Biochemist: The target is thioredoxin, with this sequence: MPILQVVDSSFEAEVIKSDRIVLVDFWAHWCGPCRMIAPVVNEIANEYQNVIKVVKVDTDSNPAIAAEYGIRSIPTIMIFKNGTRVDTVIGAVPKSTLINTLDKYL

The starting design is a nanobody: EVQLVESGGGLVQAGGSLRLSCAASGFTVSKNPMGWYRQAPGKQRVVVASILKWGDTYYPDSVKGRFTISRDNAKNTVYLQMNSLKPEDTAVYYCAKLDYYSIEDRHWGQGTQVTVSS

Backbone model:
């Protein structure tokens, strides 16, 4: 099942108004490290599919959201709970780092 | 000092072709991801092509099959071949040096106007 691509116009509905914790992957097609973590993010999406929502935001196509949340580098993973950003992980980190971060809010 | 100079824009009829050039200085194009972006009046600057340092390319669906990004490493130059142009392609086109460590501090050229008449 593909991870939902979220755009500037759908970010509020899919992320802010979500009942579930949302893991947001900020990325771009030209970003080598983003390609490195994509399979890790997919694994987490599958393993936590009944617990969290995982979405991706292409920063090239959606610069307004990237600017609003101050995305300076990619990949950047943000965790949202009850419409509020509660954590940020910068860079292509190991799966265990993402899971340990995510588990803090479950 | 990073500099990017776009050229090759102009007025073209629908169905026509243009080739844009981006002469780079202050860095090596083959060692960096590079991209072409466009900005129509009142719109945000959006990607139309990118090329990774290993040569992989990306195109959004709106231009896929019509646009081709390439580079000439000896000339330190990036190109955008635009075929089957449509009025919707009318925009200022910008070349960019891309850096995943700093996406808000991109180095842009001054842009080149492409106008496609129906």
């Amino acid at each position: 099942m593909p991870i939902l691509q979220v755009v500037d116009s759908s970010f509020e509905a899919e992320v802010i108004k979500s009942d579930r914790i949302v893991l947001v992957d900020f990325w771009a097609h030209w970003c080598g490290p983003c390609r490195m973590i994509a399979p890790v993010v997919n694994e987490i999406a599958n393993e936590y599919q009944n617990v969290i929502k995982v979405v991706k935001v292409d920063t090239d196509s959606n610069p307004a959201i990237a600017a609003e949340y101050g995305i300076r580098s990619i990949p950047t993973i943000m965790i949202f709970k009850n419409g509020t950003r509660v954590d940020t992980v910068i860079g292509a980190v190991p799966k265990s780092t993402l899971i340990n971060t995510l588990d803090k809010y479950l | 000092e990073v500099q990017l100079v776009e050229s090759g824009g102009g007025l073209v009829q629908a169905g026509g072709s243009l080739r844009l050039s981006c002469a780079a200085s202050g860095f090596t194009v083959s060692k960096n991801p590079m991209g072409w972006y466009r900005q129509a009046p009142g719109k945000q600057r959006v990607v139309v092509a990118s090329i990774l340092k290993w040569g992989d390319t990306y195109y959004p669906d709106s231009v896929k099959g019509r646009f081709t990004i390439s580079r000439d490493n000896a000339k330190n130059t990036v190109y955008l071949q635009m075929n089957s142009l449509k009025p919707e392609d009318t925009a200022v086109y910008y070349c960019a040096k891309l850096d995943y460590y700093s996406i808000e501090d991109r180095h842009w050229g001054q842009g080149t106007q492409v106008t496609v008449s129906s």

How does it sit on the target?

Structural biologist: It gathers around the target's W30, which touches binder residues from all three CDR loops: P33, S50, L52, L98, Y100 and I103. In CDR3, Y100 and I103 also make backbone hydrogen bonds to the target's I74 and R72, respectively, while the framework meets the target's D60 and P63. Numbering is sequential along each chain and follows no antibody scheme. All structures and binding effects here are computed, not measured.

Biochemist: What does K53D do in CDR2?

Structural biologist: It gives a better predicted binder and becomes the baseline. Neither lysine nor aspartate keeps a steady contact with the target, so the charge reversal may act indirectly. Elsewhere, the framework gains hydrogen bonds to the target's W30 and D60, while the binder's D56 loses its salt bridge to the target's R35.

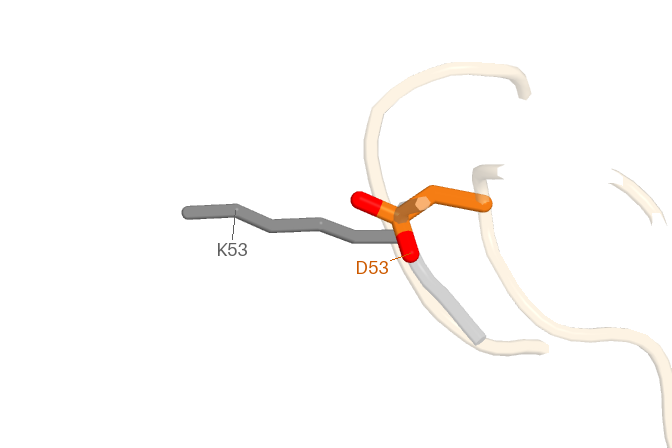
K53D, with the old side chain gray and the new one orange; target residues, blue in close-ups, are too distant to appear here. Each close-up shows one of several predicted models, with close polar atoms joined by dashes; only those that persist from model to model count as bonds in the text.

Biochemist: How about P33T in CDR1 together with Y58K in CDR2?

Structural biologist: That variant ranks far worse. The proline was grazing the target's W30, and the tyrosine rested on its H29. With both replaced, the nanobody cannot be placed reliably, and I can't separate the two effects.

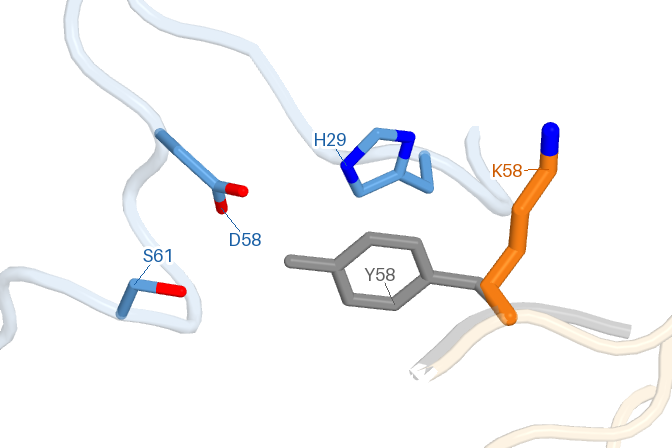
Y58K, shown with the target's H29, D58 and S61.

Biochemist: And L52W in CDR2 with Y101M in CDR3?

Structural biologist: Predicted affinity is far lower. In the baseline, L52 lies against the target's W30 and Y101 makes a backbone hydrogen bond to its I74. Tryptophan may crowd the site, but no convincing arrangement emerges, and either mutation could be responsible.

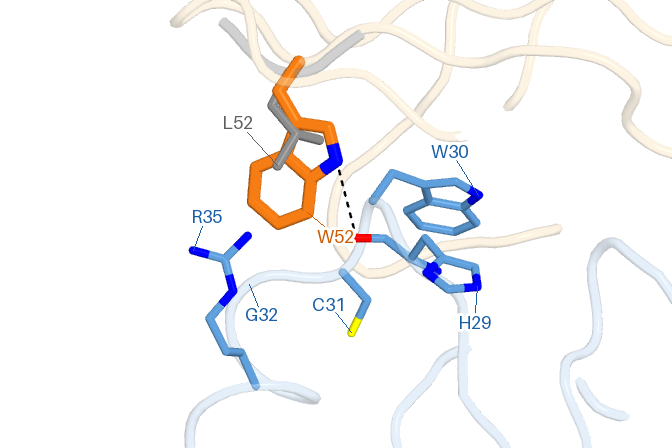
L52W beside the target's H29, W30, C31, G32 and R35.

Biochemist: What happens with Y101L alone?

Structural biologist: It is predicted to be strongly deleterious. Leucine keeps the backbone bond to the target's I74 and touches the target's P33, but the binder's I103 loses its packing against the target's W30 and R72. That suggests position 101 influences how the rest of CDR3 sits.

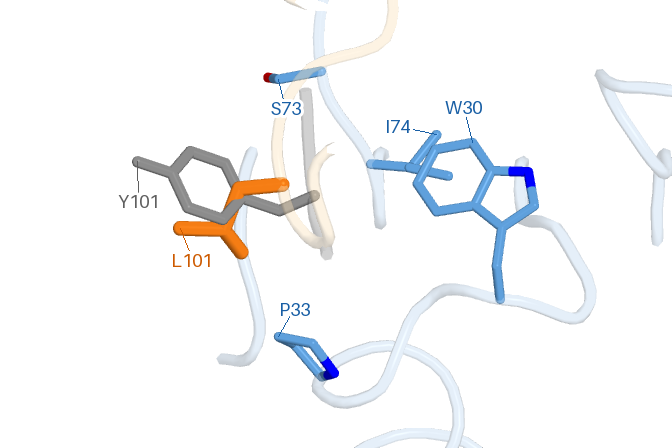
Y101L with the target's W30, P33, S73 and I74.

Biochemist: What about L52Q?

Structural biologist: This is a poorer predicted binder. Glutamine still lies against the target's W30 and even adds a hydrogen bond to its backbone. Perhaps that bond doesn't repay the cost of immobilizing a flexible polar side chain and stripping away its water.

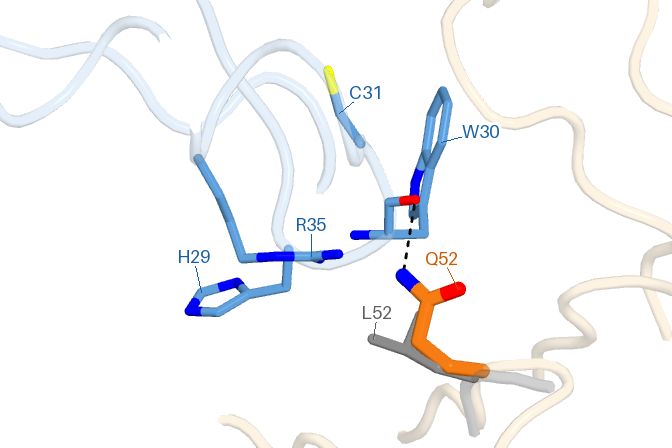
L52Q near the target's H29, W30, C31 and R35.

Biochemist: Suppose CDR3 takes both L98G and I103Y.

Structural biologist: The pair ranks far worse. L98 was touching the target's W30, and I103 reached across its W30, T59, I71, R72 and I74. Glycine removes a side chain and may loosen the loop, while tyrosine adds bulk and a hydroxyl. The modelled complex is too uncertain to show which matters.

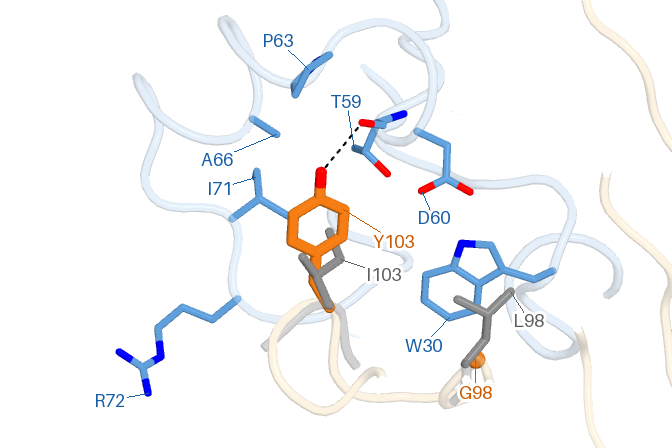
I103Y and L98G, with target residues including W30, T59, I71 and R72.

Biochemist: How does Y100W fare?

Structural biologist: It is predicted to be neutral, so tyrosine stays. In this baseline, Y100 has a backbone hydrogen bond to the target's G32, whereas tryptophan only brushes the target from W30 to P33. The larger ring appears to add nothing useful.

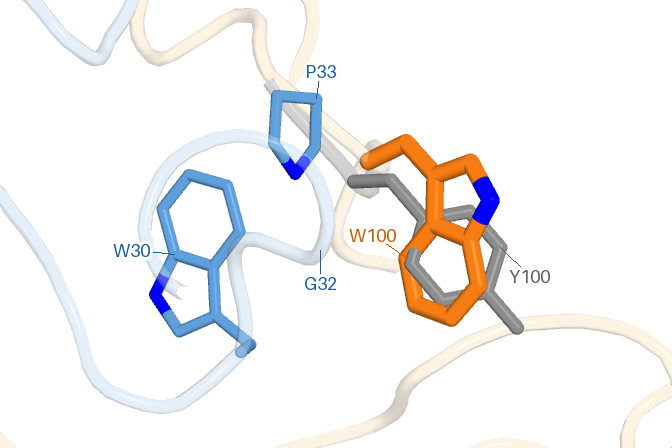
Y100W alongside the target's W30, G32 and P33.

Biochemist: And L52S, back in CDR2?

Structural biologist: Predicted affinity is higher, and serine joins D53 in the baseline. It still contacts the target's W30, as the binder's P33 now does again, and the binder's W54 settles against the target's C31 and G32, although some hydrogen bonds elsewhere disappear. Given the glutamine result, I infer that small size matters more than polarity, perhaps by letting neighbors approach.

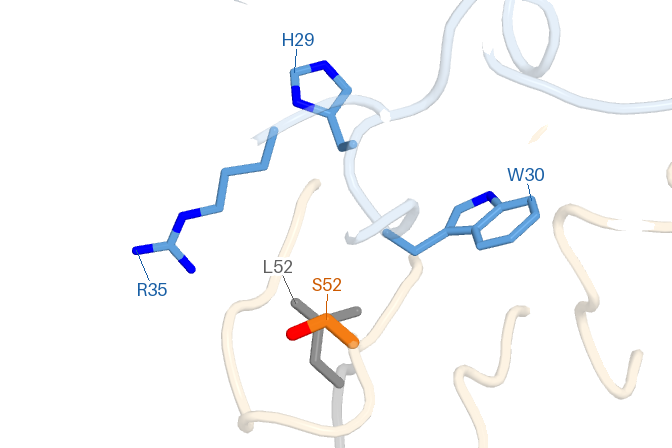
L52S with the target's H29, W30 and R35.

Biochemist: What does L98P do to that baseline?

Structural biologist: It ranks about the same and isn't carried forward. Proline lies against the target's W30 just as leucine does, so a compact nonpolar ring seems an adequate substitute in this part of CDR3.

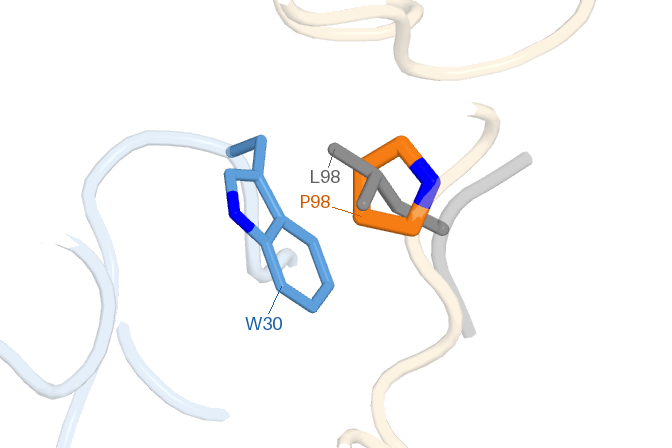
L98P next to the target's W30.

Biochemist: How about L98S combined with I103G?

Structural biologist: That makes a far poorer predicted binder. Serine still touches the target's W30, but glycine gives up isoleucine's broad packing and its backbone bond to the target's R72. New polar contacts elsewhere apparently don't compensate. The lost contacts point toward position 103, though the pair doesn't isolate it.

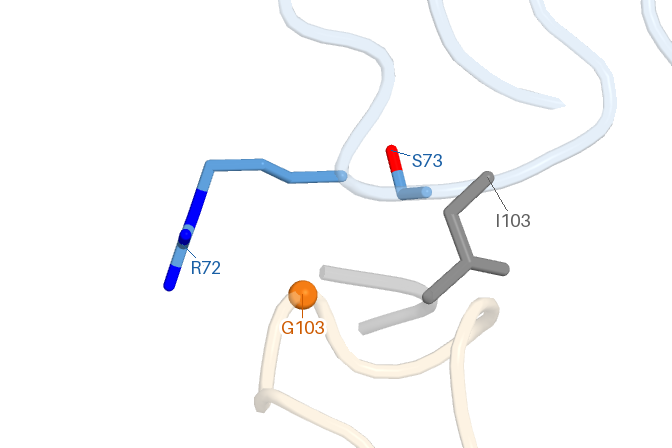
I103G near the target's R72 and S73, with the old binder laid onto the new pose.

Biochemist: And L98F by itself?

Structural biologist: Predicted affinity is much lower. Phenylalanine keeps contact with the target's W30, but framework residues Q44 and V47 lose their packing around the target's D60, P63 and A64. The larger ring may tilt the nanobody away from that patch.

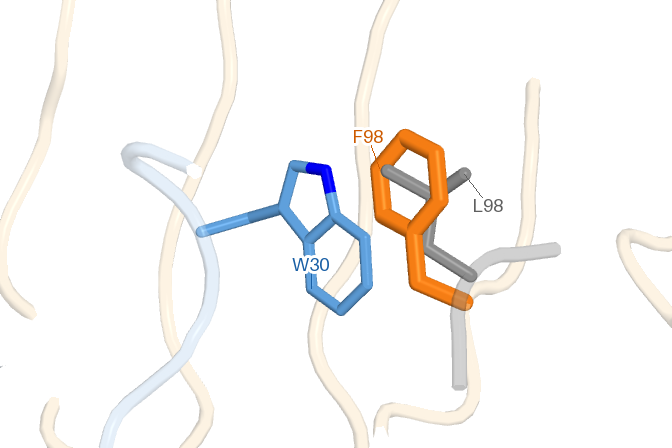
L98F beside the target's W30.

Biochemist: Further along CDR3, what about E104G?

Structural biologist: Predicted affinity is essentially unchanged, and the baseline keeps glutamate. That side chain rests against the target's R72, which glycine hardly reaches, so the contact looks dispensable.

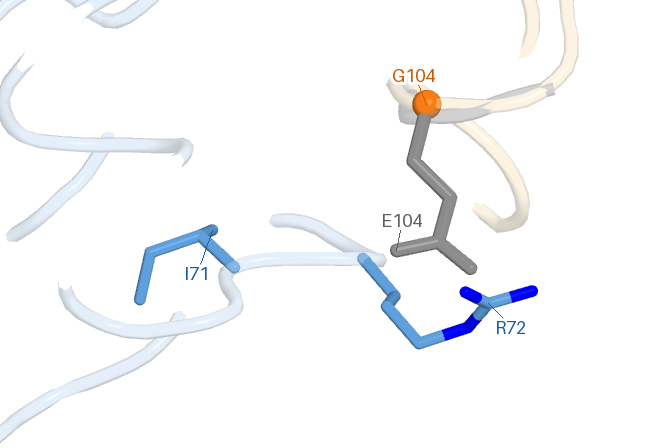
E104G with the target's I71 and R72.

Biochemist: What comes of I103M?

Structural biologist: It ranks worse. Methionine preserves the backbone bond to the target's R72 and lies along its R72, S73 and I74, but loses isoleucine's contacts with the target's W30, T59 and I71. A flexible, unbranched chain may fill this site less well.

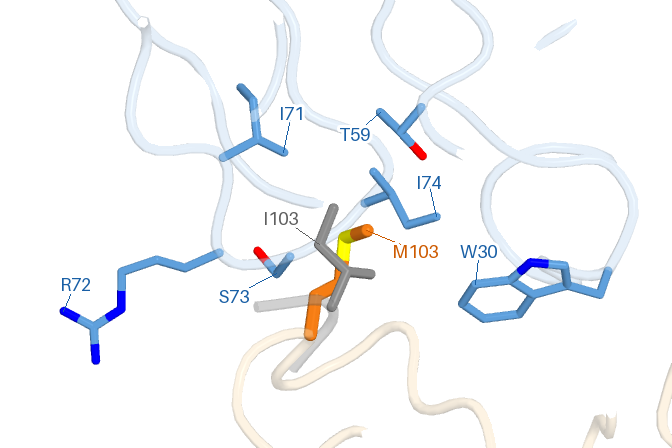
I103M among the target's W30, T59 and I71 through I74.

Biochemist: And P33L in the binder's CDR1?

Structural biologist: The mutation is predicted to be highly deleterious. Proline sits against the target's W30, and with leucine there is no dependable placement of the nanobody. Proline's compact shape or its restraint on the loop may be needed, which would also fit the earlier pair containing P33T.

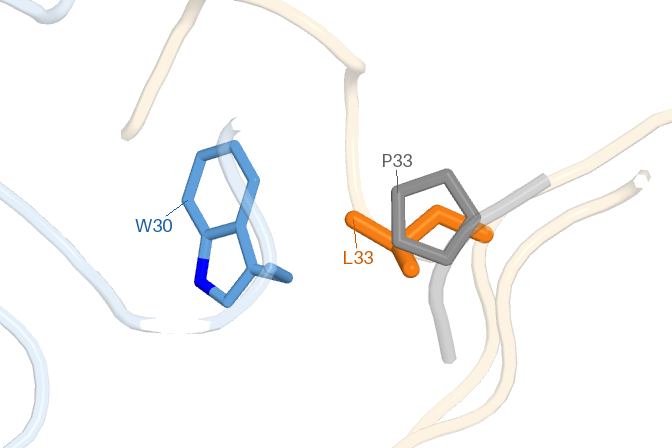
The binder's P33L next to the target's W30.

Biochemist: How does E104Q compare?

Structural biologist: It ranks level with the baseline and isn't kept. Glutamine trades packing against the target's R72 for a hydrogen bond to the backbone of its I71, while the binder's Q44 and W54 lose some contacts. As with glycine, the negative charge seems unnecessary.

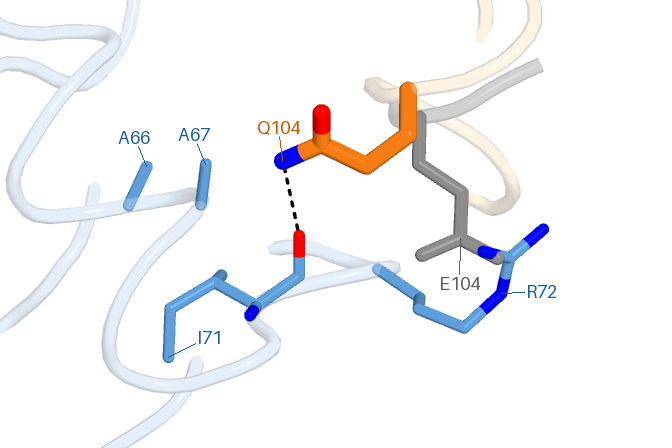
E104Q with the target's A66, A67, I71 and R72.

Biochemist: What about D99V in CDR3?

Structural biologist: It is a much poorer predicted binder. Both residues only skim the target's W30, so direct contact doesn't explain it. The backbone bond to the target's I74 shifts from the binder's Y100 to Y101, and CDR2 loses some packing, suggesting that aspartate helps set the loop's shape.

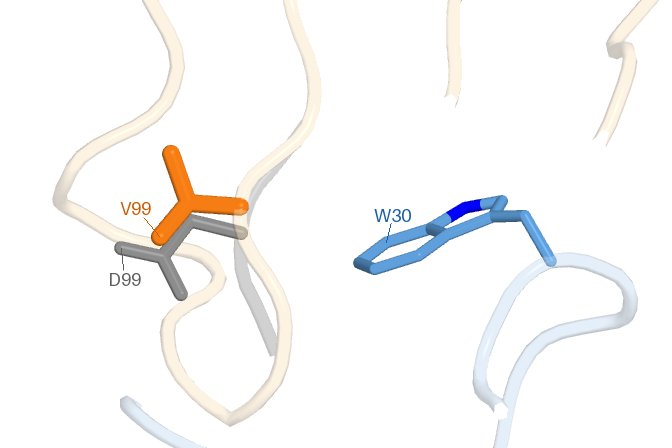
D99V near the target's W30.

Biochemist: What happens when Y101R and I103F come together?

Structural biologist: The pair is predicted to be beneficial, and both enter the baseline. Arginine, like the tyrosine it replaces, only grazes the target's R72 and S73. Phenylalanine lies along the target's I71 through I74 and keeps the backbone bond to R72, but leaves the target's W30 and T59. The binder's R106 also loses its salt bridge to the target's D60. A flat ring may suit that target loop, but neither mutation can be credited alone.

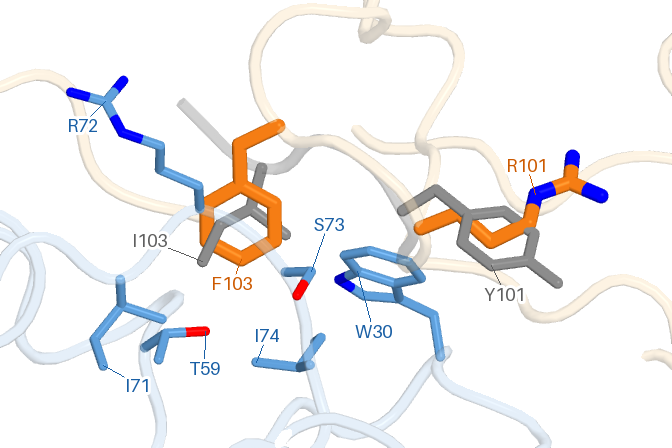
I103F and Y101R with the target's W30, T59 and I71 through I74.

Biochemist: And R101S with F103G, at those same positions?

Structural biologist: That variant ranks far worse. Serine scarcely meets the target's S73, and glycine loses both the ring's packing and the backbone bond. Salt bridges form from the binder's D105 and R106 to the target's R72 and D60, yet apparently cannot make up the difference, echoing the other pair with glycine at 103.

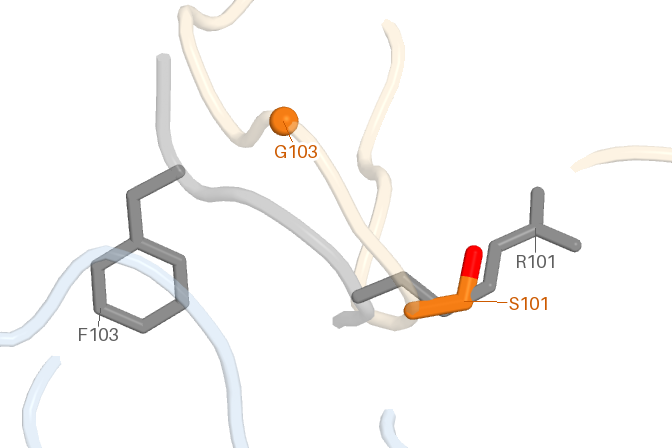
F103G and R101S, with the old binder laid onto the new pose and no target residue near enough to draw.

Biochemist: Which design is best overall?

Structural biologist: The one carrying K53D, L52S, Y101R and I103F. It is a far better predicted binder than the start, with a confidently modelled interface. Its sequence is: EVQLVESGGGLVQAGGSLRLSCAASGFTVSKNPMGWYRQAPGKQRVVVASISDWGDTYYPDSVKGRFTISRDNAKNTVYLQMNSLKPEDTAVYYCAKLDYRSFEDRHWGQGTQVTVSS

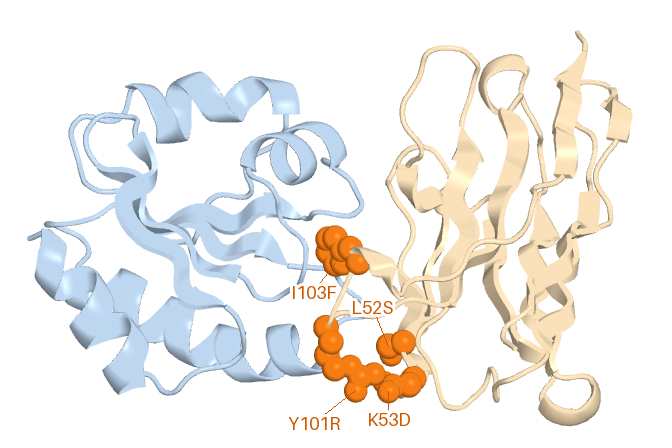
The whole final complex, with thioredoxin pale blue, the nanobody pale orange and the side chains that differ from the start as orange spheres.

Biochemist: So what does this target want from a binder?

Structural biologist: The predictions favor compact side chains around the target's W30: proline at binder position 33, serine at 52, and leucine or proline at 98. Along the target's I71 to I74 loop, they favor backbone hydrogen bonds from binder positions 100 and 103, with a substantial hydrophobic side chain at 103, best as phenylalanine paired with R101. Either tyrosine or tryptophan serves at 100. The binder's W54 covers the target's C31, G32 and R35, and the framework rests on the target's D60, P63 and A64.

Aspartate is favored at binder positions 53 and 99 despite little direct contact, while 104 tolerates losing its charge. The changes to avoid are glutamine at 52, leucine at 33 or 101, phenylalanine at 98, valine at 99, and methionine or probably glycine at 103. In these predictions, an extra hydrogen bond or salt bridge is no reliable substitute for a close fit.